Mutational analysis of a minibinder against LptC

The target was the LPS export ABC transporter periplasmic protein LptC from an unclassified member of candidate division Zixibacteria.

Target sequence: MSVLAFTACEQTPKPTPQQAAGKMPDSILEHATIVMTSAGLKKAVMLADTLYIFEKEDSSTAIAVKVDFYNDAGQFQSTLTANRGLVRQKRETFTVWGDVVVANDTSRLETQSLDWDAKRGLIATSDFVEFQRRDDILTGYGMEADSRLENVRILRDVKGRISDIPQSEEAIDSLDSPRKESQVPE

Starting minibinder: MKAKRLLYLKFRLPPPFGDLLDRIREKARPFLEEYEKAKKKNPDGPYRLYFEYKPDSGELEFELSER

All structures and binding effects were computed from modelled interfaces, not measured.

Trial 1. D19T+F51Q+P55L was applied to the starting binder, the first incumbent (the best design so far). Loop residue D19 had formed a salt bridge with target R133 and hydrogen bonds with N151 and V152. F51, in the binder's second strand, had paired backbones with target G160 and rested against L138 and I162, while loop residue P55 lay on target L155, R156 and V158. The combination was predicted to weaken binding severely, and no reliable complex emerged. Losing a charge pair and placing an amide among hydrophobic residues could both have contributed.

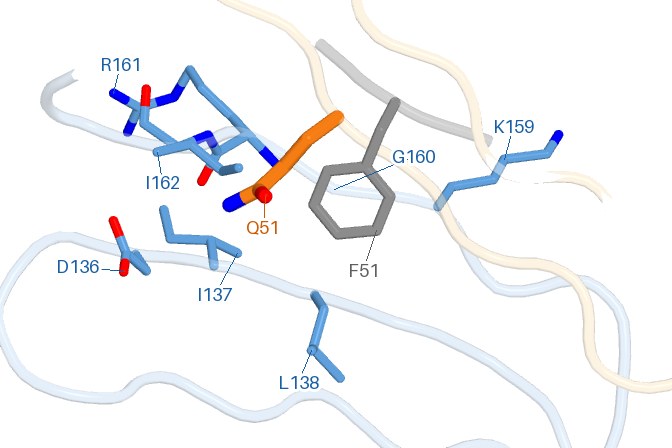
F51Q laid onto the earlier pose near target L138, G160 and I162, with the old side chain gray, the new one orange and target residues blue. Throughout, dashed lines are the polar contacts of just the one model drawn; a bond that most other predictions lack is treated as absent in the text.

Trial 2. L20K+Y53M altered two residues that made backbone hydrogen bonds to the target: L20, in the helix, with V152, and Y53, in the second strand, with V158. Both also touched target V158, and L20 reached I154. The pair was predicted to be highly damaging, leaving the binder without a dependable placement. Lysine may have been poorly suited to this nonpolar patch, although Y53M could also have been responsible.

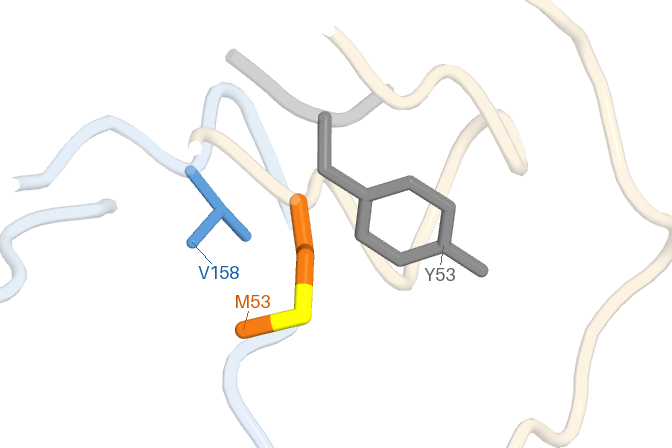
Y53M beside target V158, with the variant laid onto the earlier pose.

Trial 3. A28F+F51Y enlarged helix residue A28, which had grazed target I162, I165 and P166, and added a hydroxyl to the ring lying against target L138 and I162. Predicted binding weakened sharply, and the pose was too uncertain to interpret. Crowding at position 28 and burial of a polar group at 51 were both plausible causes.

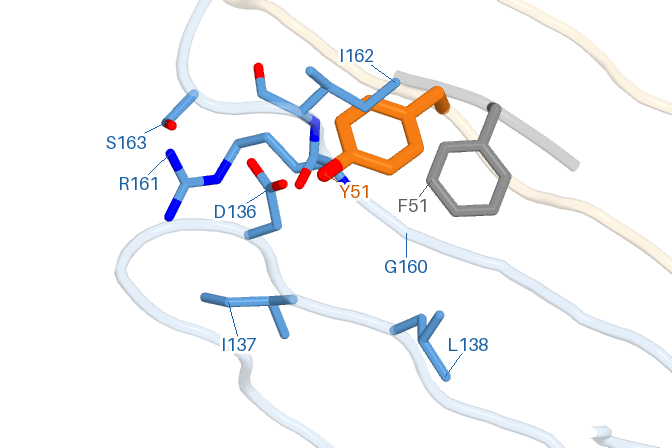
F51Y laid onto the earlier pose among target D136, L138, G160 and I162.

Trial 4. R5V+F17E changed residues in the first strand and a loop, neither in steady contact with the target. The pair was predicted to strengthen binding and became the incumbent. V5 stayed off the interface, while E17 lightly touched target R153. Trading a positive charge for a negative one may have suited the target's basic residues, but so faint a contact explained little.

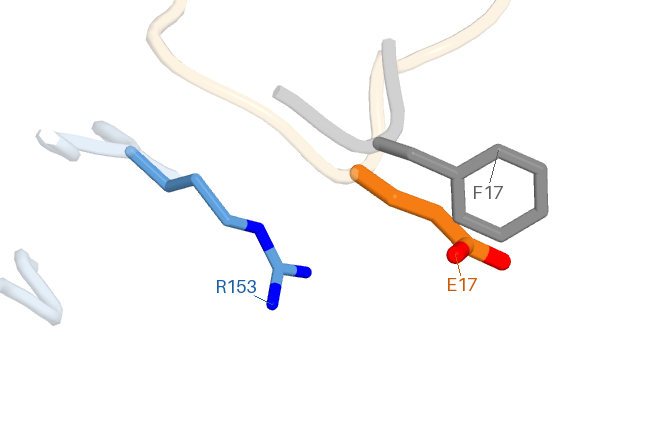
F17E beside target R153.

Trial 5. R48D+Y50F changed two second-strand residues lying against target R161, where R48 had brought like charges together. Predicted binding was essentially unchanged, and the incumbent stood. Both new residues touched R161, and binder L9 and F11 reached target K180 and P178. The apparent repulsion was gone, but D48 formed no salt bridge, which may explain the lack of benefit.

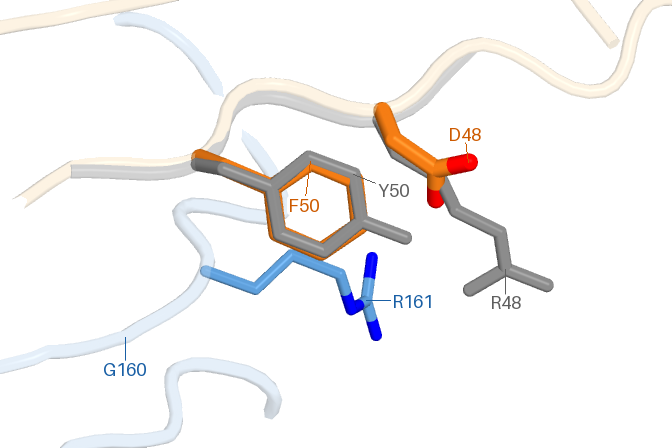
R48D+Y50F near target G160 and R161, with the old binder laid onto the new pose.

Trial 6. A28L+L49I altered the lightly touching A28 and strand residue L49, which had paired backbones with target I162 and contacted I165. The mutations were predicted to weaken binding. I49 kept those interactions and L28 only brushed I162, but binder R25 lost a hydrogen bond to the target D164 backbone, L32 left Q167 and F51 left R161. Added bulk or altered branching may have disturbed the fit.

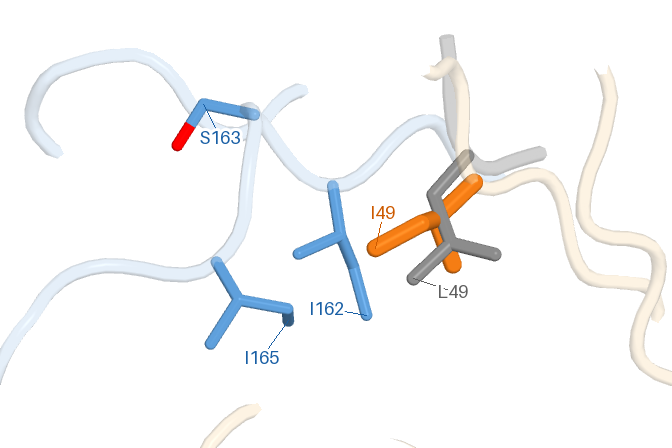
L49I beside target I162, S163 and I165.

Trial 7. Y35L+R48D+Y50F combined the two mutations facing target R161 with replacement of helix residue Y35, which had rested on target I165. This set was predicted to be advantageous and became the incumbent. The pose shifted, and D48 now formed a salt bridge with R161, which F50 also touched. Binder L35 and L32 met target D164, I24 reached I162, and the R25 hydrogen bond moved to the S163 backbone. Comparison with trial 5 identified Y35L as the deciding addition in this background, perhaps because the smaller side chain let the helix settle differently.

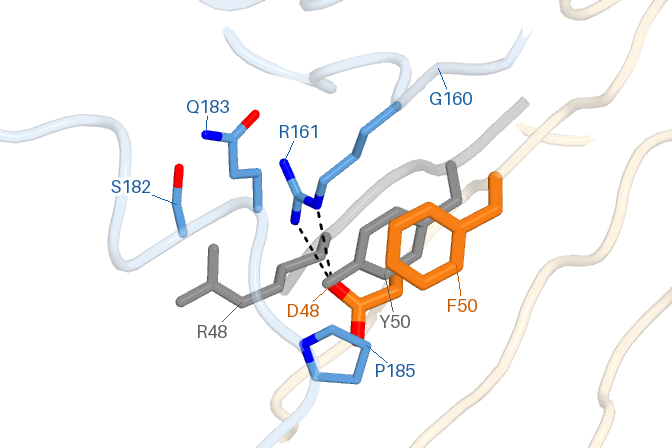
R48D+Y50F with target G160, R161, S182, Q183 and P185.

Trial 8. F51V+E52D shortened neighboring strand residues. F51 had covered target L138 and much of V158 through I162, and E52 had touched K159. The pair was predicted to be tolerated but did not displace the incumbent. V51 kept the backbone pairing and the I162 contact, binder L20 and I24 took up contact with L138, and D52 formed a salt bridge with K159. These gains probably offset the missing ring.

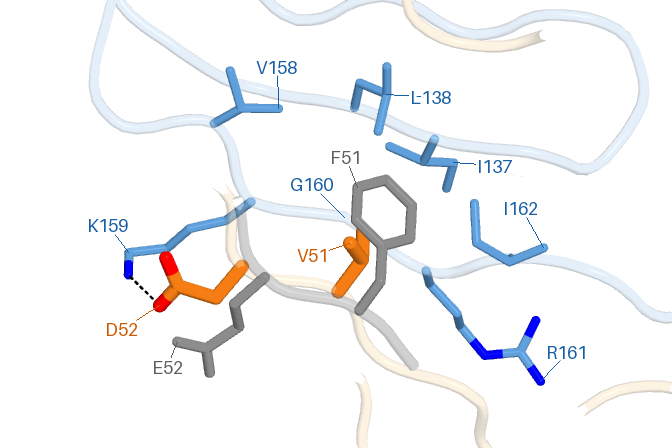
F51V+E52D near target L138, K159, G160 and I162.

Trial 9. A28F+L32H+Y53M changed two helix residues, A28 at the edge of target I162 and L32 against I162 and D164, together with Y53 on target V158. A large loss of binding was predicted, with no trustworthy pose. Every enlargement of A28 had now accompanied a loss, suggesting limited room, but the polar histidine and the recurring Y53M were also suspects.

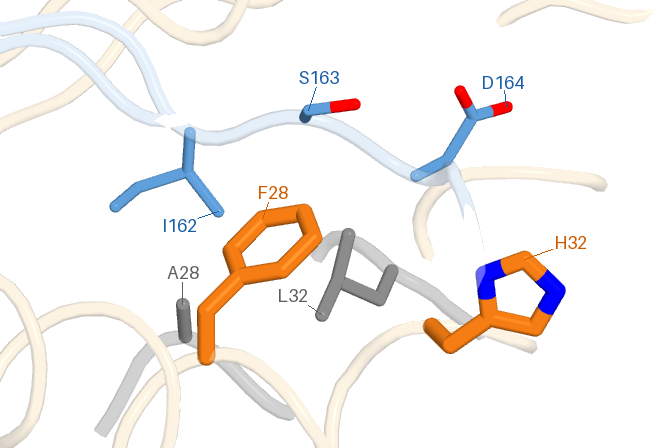
A28F+L32H laid onto the earlier pose near target I162, S163 and D164.

Trial 10. D48N+L49F+E52D altered the strand residues that formed the salt bridge with target R161, paired with I162 and touched K159, respectively. The variant was predicted to bind much more weakly. In a shifted pose, N48 merely touched R161, F49 stayed paired with I162, and D52 bridged to K159, which binder K54 also approached. Since E52D had been tolerated in trial 8, the lost charge at 48 or the bulk at 49 seemed likelier causes.

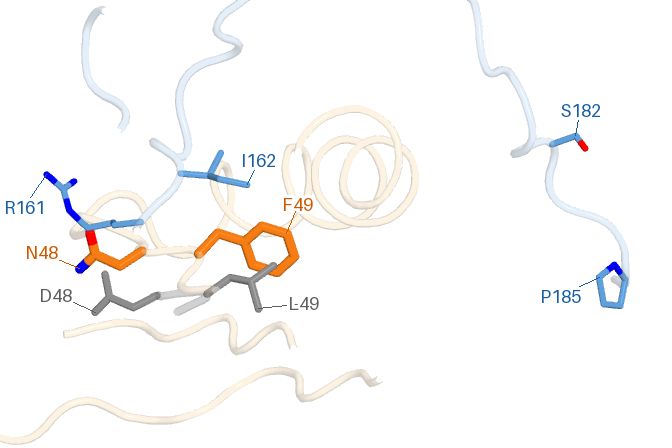
D48N+L49F near target R161 and I162.

Trial 11. F50Y+F51V+E52D restored tyrosine against target R161 while again shortening the residues over L138 and K159. Predicted binding stayed level with the incumbent, which was retained. Y50 touched R161, and the compensating contacts of trial 8 reappeared. The hydroxyl at position 50 therefore seemed to matter little, perhaps because either ring could lie against arginine.

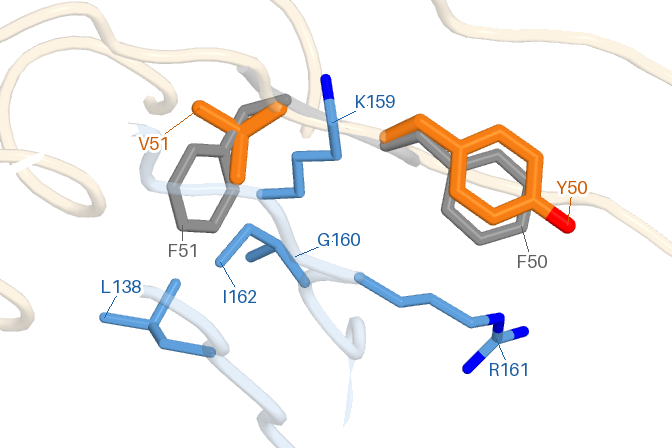
F50Y+F51V near target L138, R161 and I162, with the old binder laid onto the new pose.

Trial 12. R25H+L35M+R67H changed two helix residues and the noncontacting C-terminus. R25 had formed a salt bridge with target D136, hydrogen-bonded to S163 and touched I162 and Q167, while L35 had met D164. The set was predicted to be tolerated, without improving on the incumbent. Despite a shifted pose, H25 hydrogen-bonded to D136 and touched I162, and M35 stayed on D164, though binder L32 left it. A hydrogen bond apparently could substitute for the charge pair here.

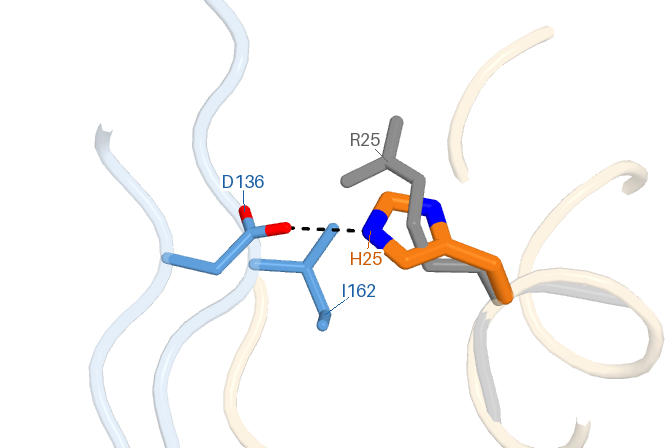
R25H near target D136 and I162, with the old binder laid onto the new pose.

Trial 13. E36Q+F51V neutralized a helix residue with no steady target contact and removed the ring over target L138 and I162. The pair was predicted to be strongly damaging. The pose moved, Q36 touched target S182, and V51 contacted only G160. Binder L20 and I24 again reached L138, but R25 lost S163 and L32 lost D164. F51V may have needed the accompanying E52D of trials 8 and 11, or E36Q may itself have been harmful.

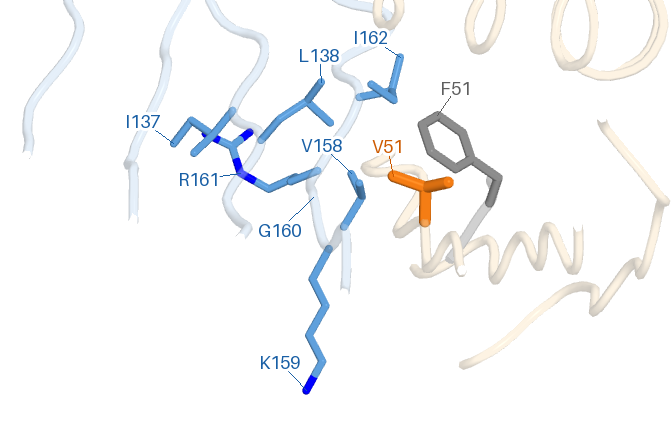
F51V among target L138, V158, G160 and I162.

Trial 14. E17N+Y47F+D48S replaced E17, which had skimmed target N151 and R153, and two strand residues engaging target R161, Y47 through a backbone hydrogen bond and D48 through its salt bridge. Weaker binding was predicted. The binder shifted, and none of the new residues held a steady contact. As in trial 10, the loss was consistent with a useful charge at 48, though that mutation was not isolated.

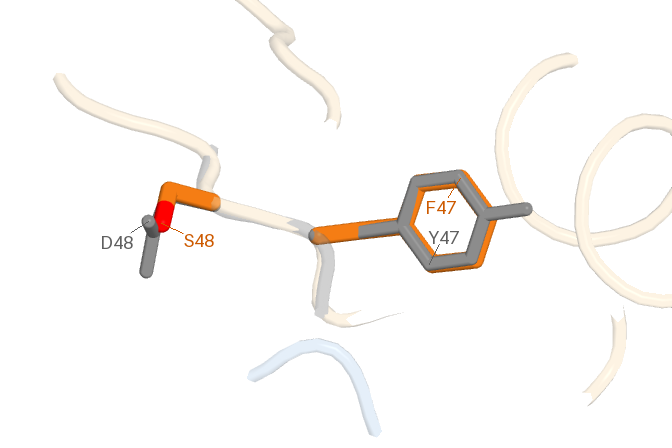
Y47F+D48S, with the old binder laid onto the new pose and no target residue close enough to draw.

Trial 15. E17Y+R25K+R67D changed the acid near target R153, the arginine spanning target D136 and S163, and the free C-terminus. Binding was predicted to weaken greatly. Y17 and D67 made no steady contacts, and K25 kept the D136 salt bridge but not the S163 bond. As the pose shifted, binder D19, I24 and L32 lost interactions with target N151, I162 and D164, respectively. H25 had also lacked the S163 bond, so its absence seemed an insufficient explanation. Removal of the acid at 17 may have contributed.

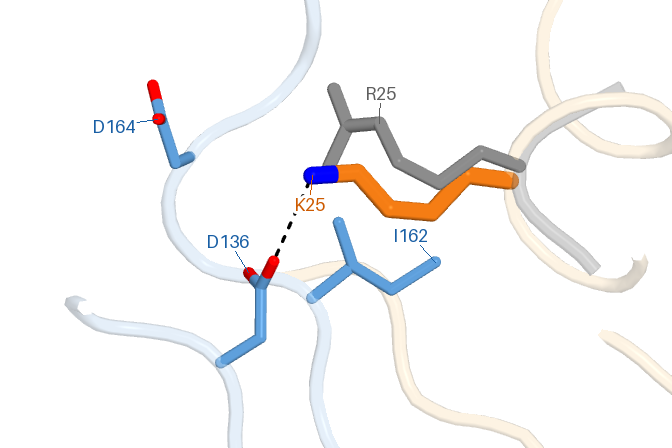
R25K near target D136, I162 and D164, with the old binder laid onto the new pose.

Trial 16. E34A+K40R changed two helix residues that had no steady target contacts. The pair was predicted to be very damaging. Both stayed off the interface, while binder I24 lost target I162, F51 lost V158, and D48 lay closer against R161. These small differences did not account for so large an effect.

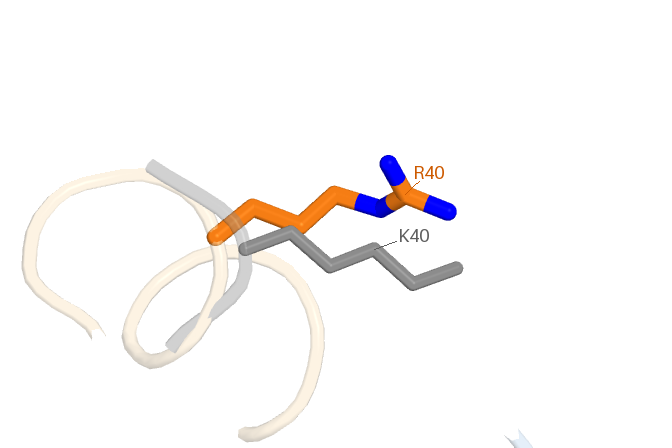
K40R, with the old binder laid onto the new pose and no target residue close enough to draw.

The best design came from trial 7 and carried R5V+F17E+Y35L+R48D+Y50F. Its modelled interface was well defined, and it was predicted to bind more strongly than the starting binder.

Final minibinder: MKAKVLLYLKFRLPPPEGDLLDRIREKARPFLEELEKAKKKNPDGPYDLFFEYKPDSGELEFELSER

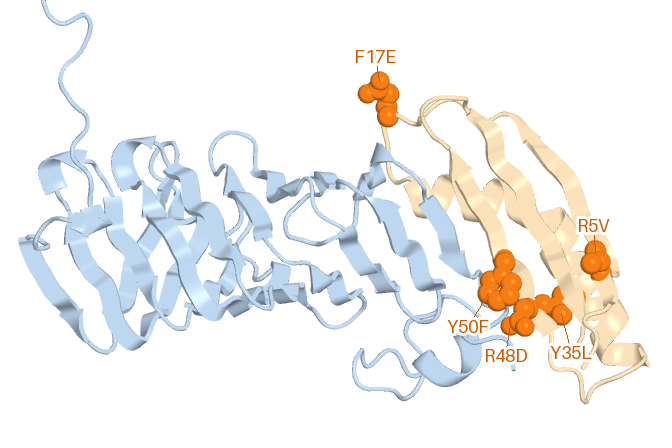
The final complex, with the target pale blue, the binder pale orange and side chains that differ from the start as orange spheres.

The predictions favored a binder whose strand paired through positions 49, 51 and 53 with target I162, G160 and V158, while L20 paired with V152. Nonpolar side chains at binder 20, 21, 24, 49 and 51 covered target L138, V158 and I162. Phenylalanine was the dependable choice at 51, with valine tolerated only alongside D52. Either phenylalanine or tyrosine served at 50, and leucine or methionine at 35.

Around this core, the favored design matched the target's charges: binder D19 and D22 with R133, D48 with R161, K39 with D164, and R25 with D136, where histidine was also tolerated. An acid at 17, near target R153, accompanied the better designs. Although mostly tested in combination, the changes to avoid were enlarging A28, placing polar groups at 20, 32 or 51, replacing D19, L49, Y53 or P55, and neutralizing E17 or D48. Even helix positions away from the interface could not be assumed safe to change.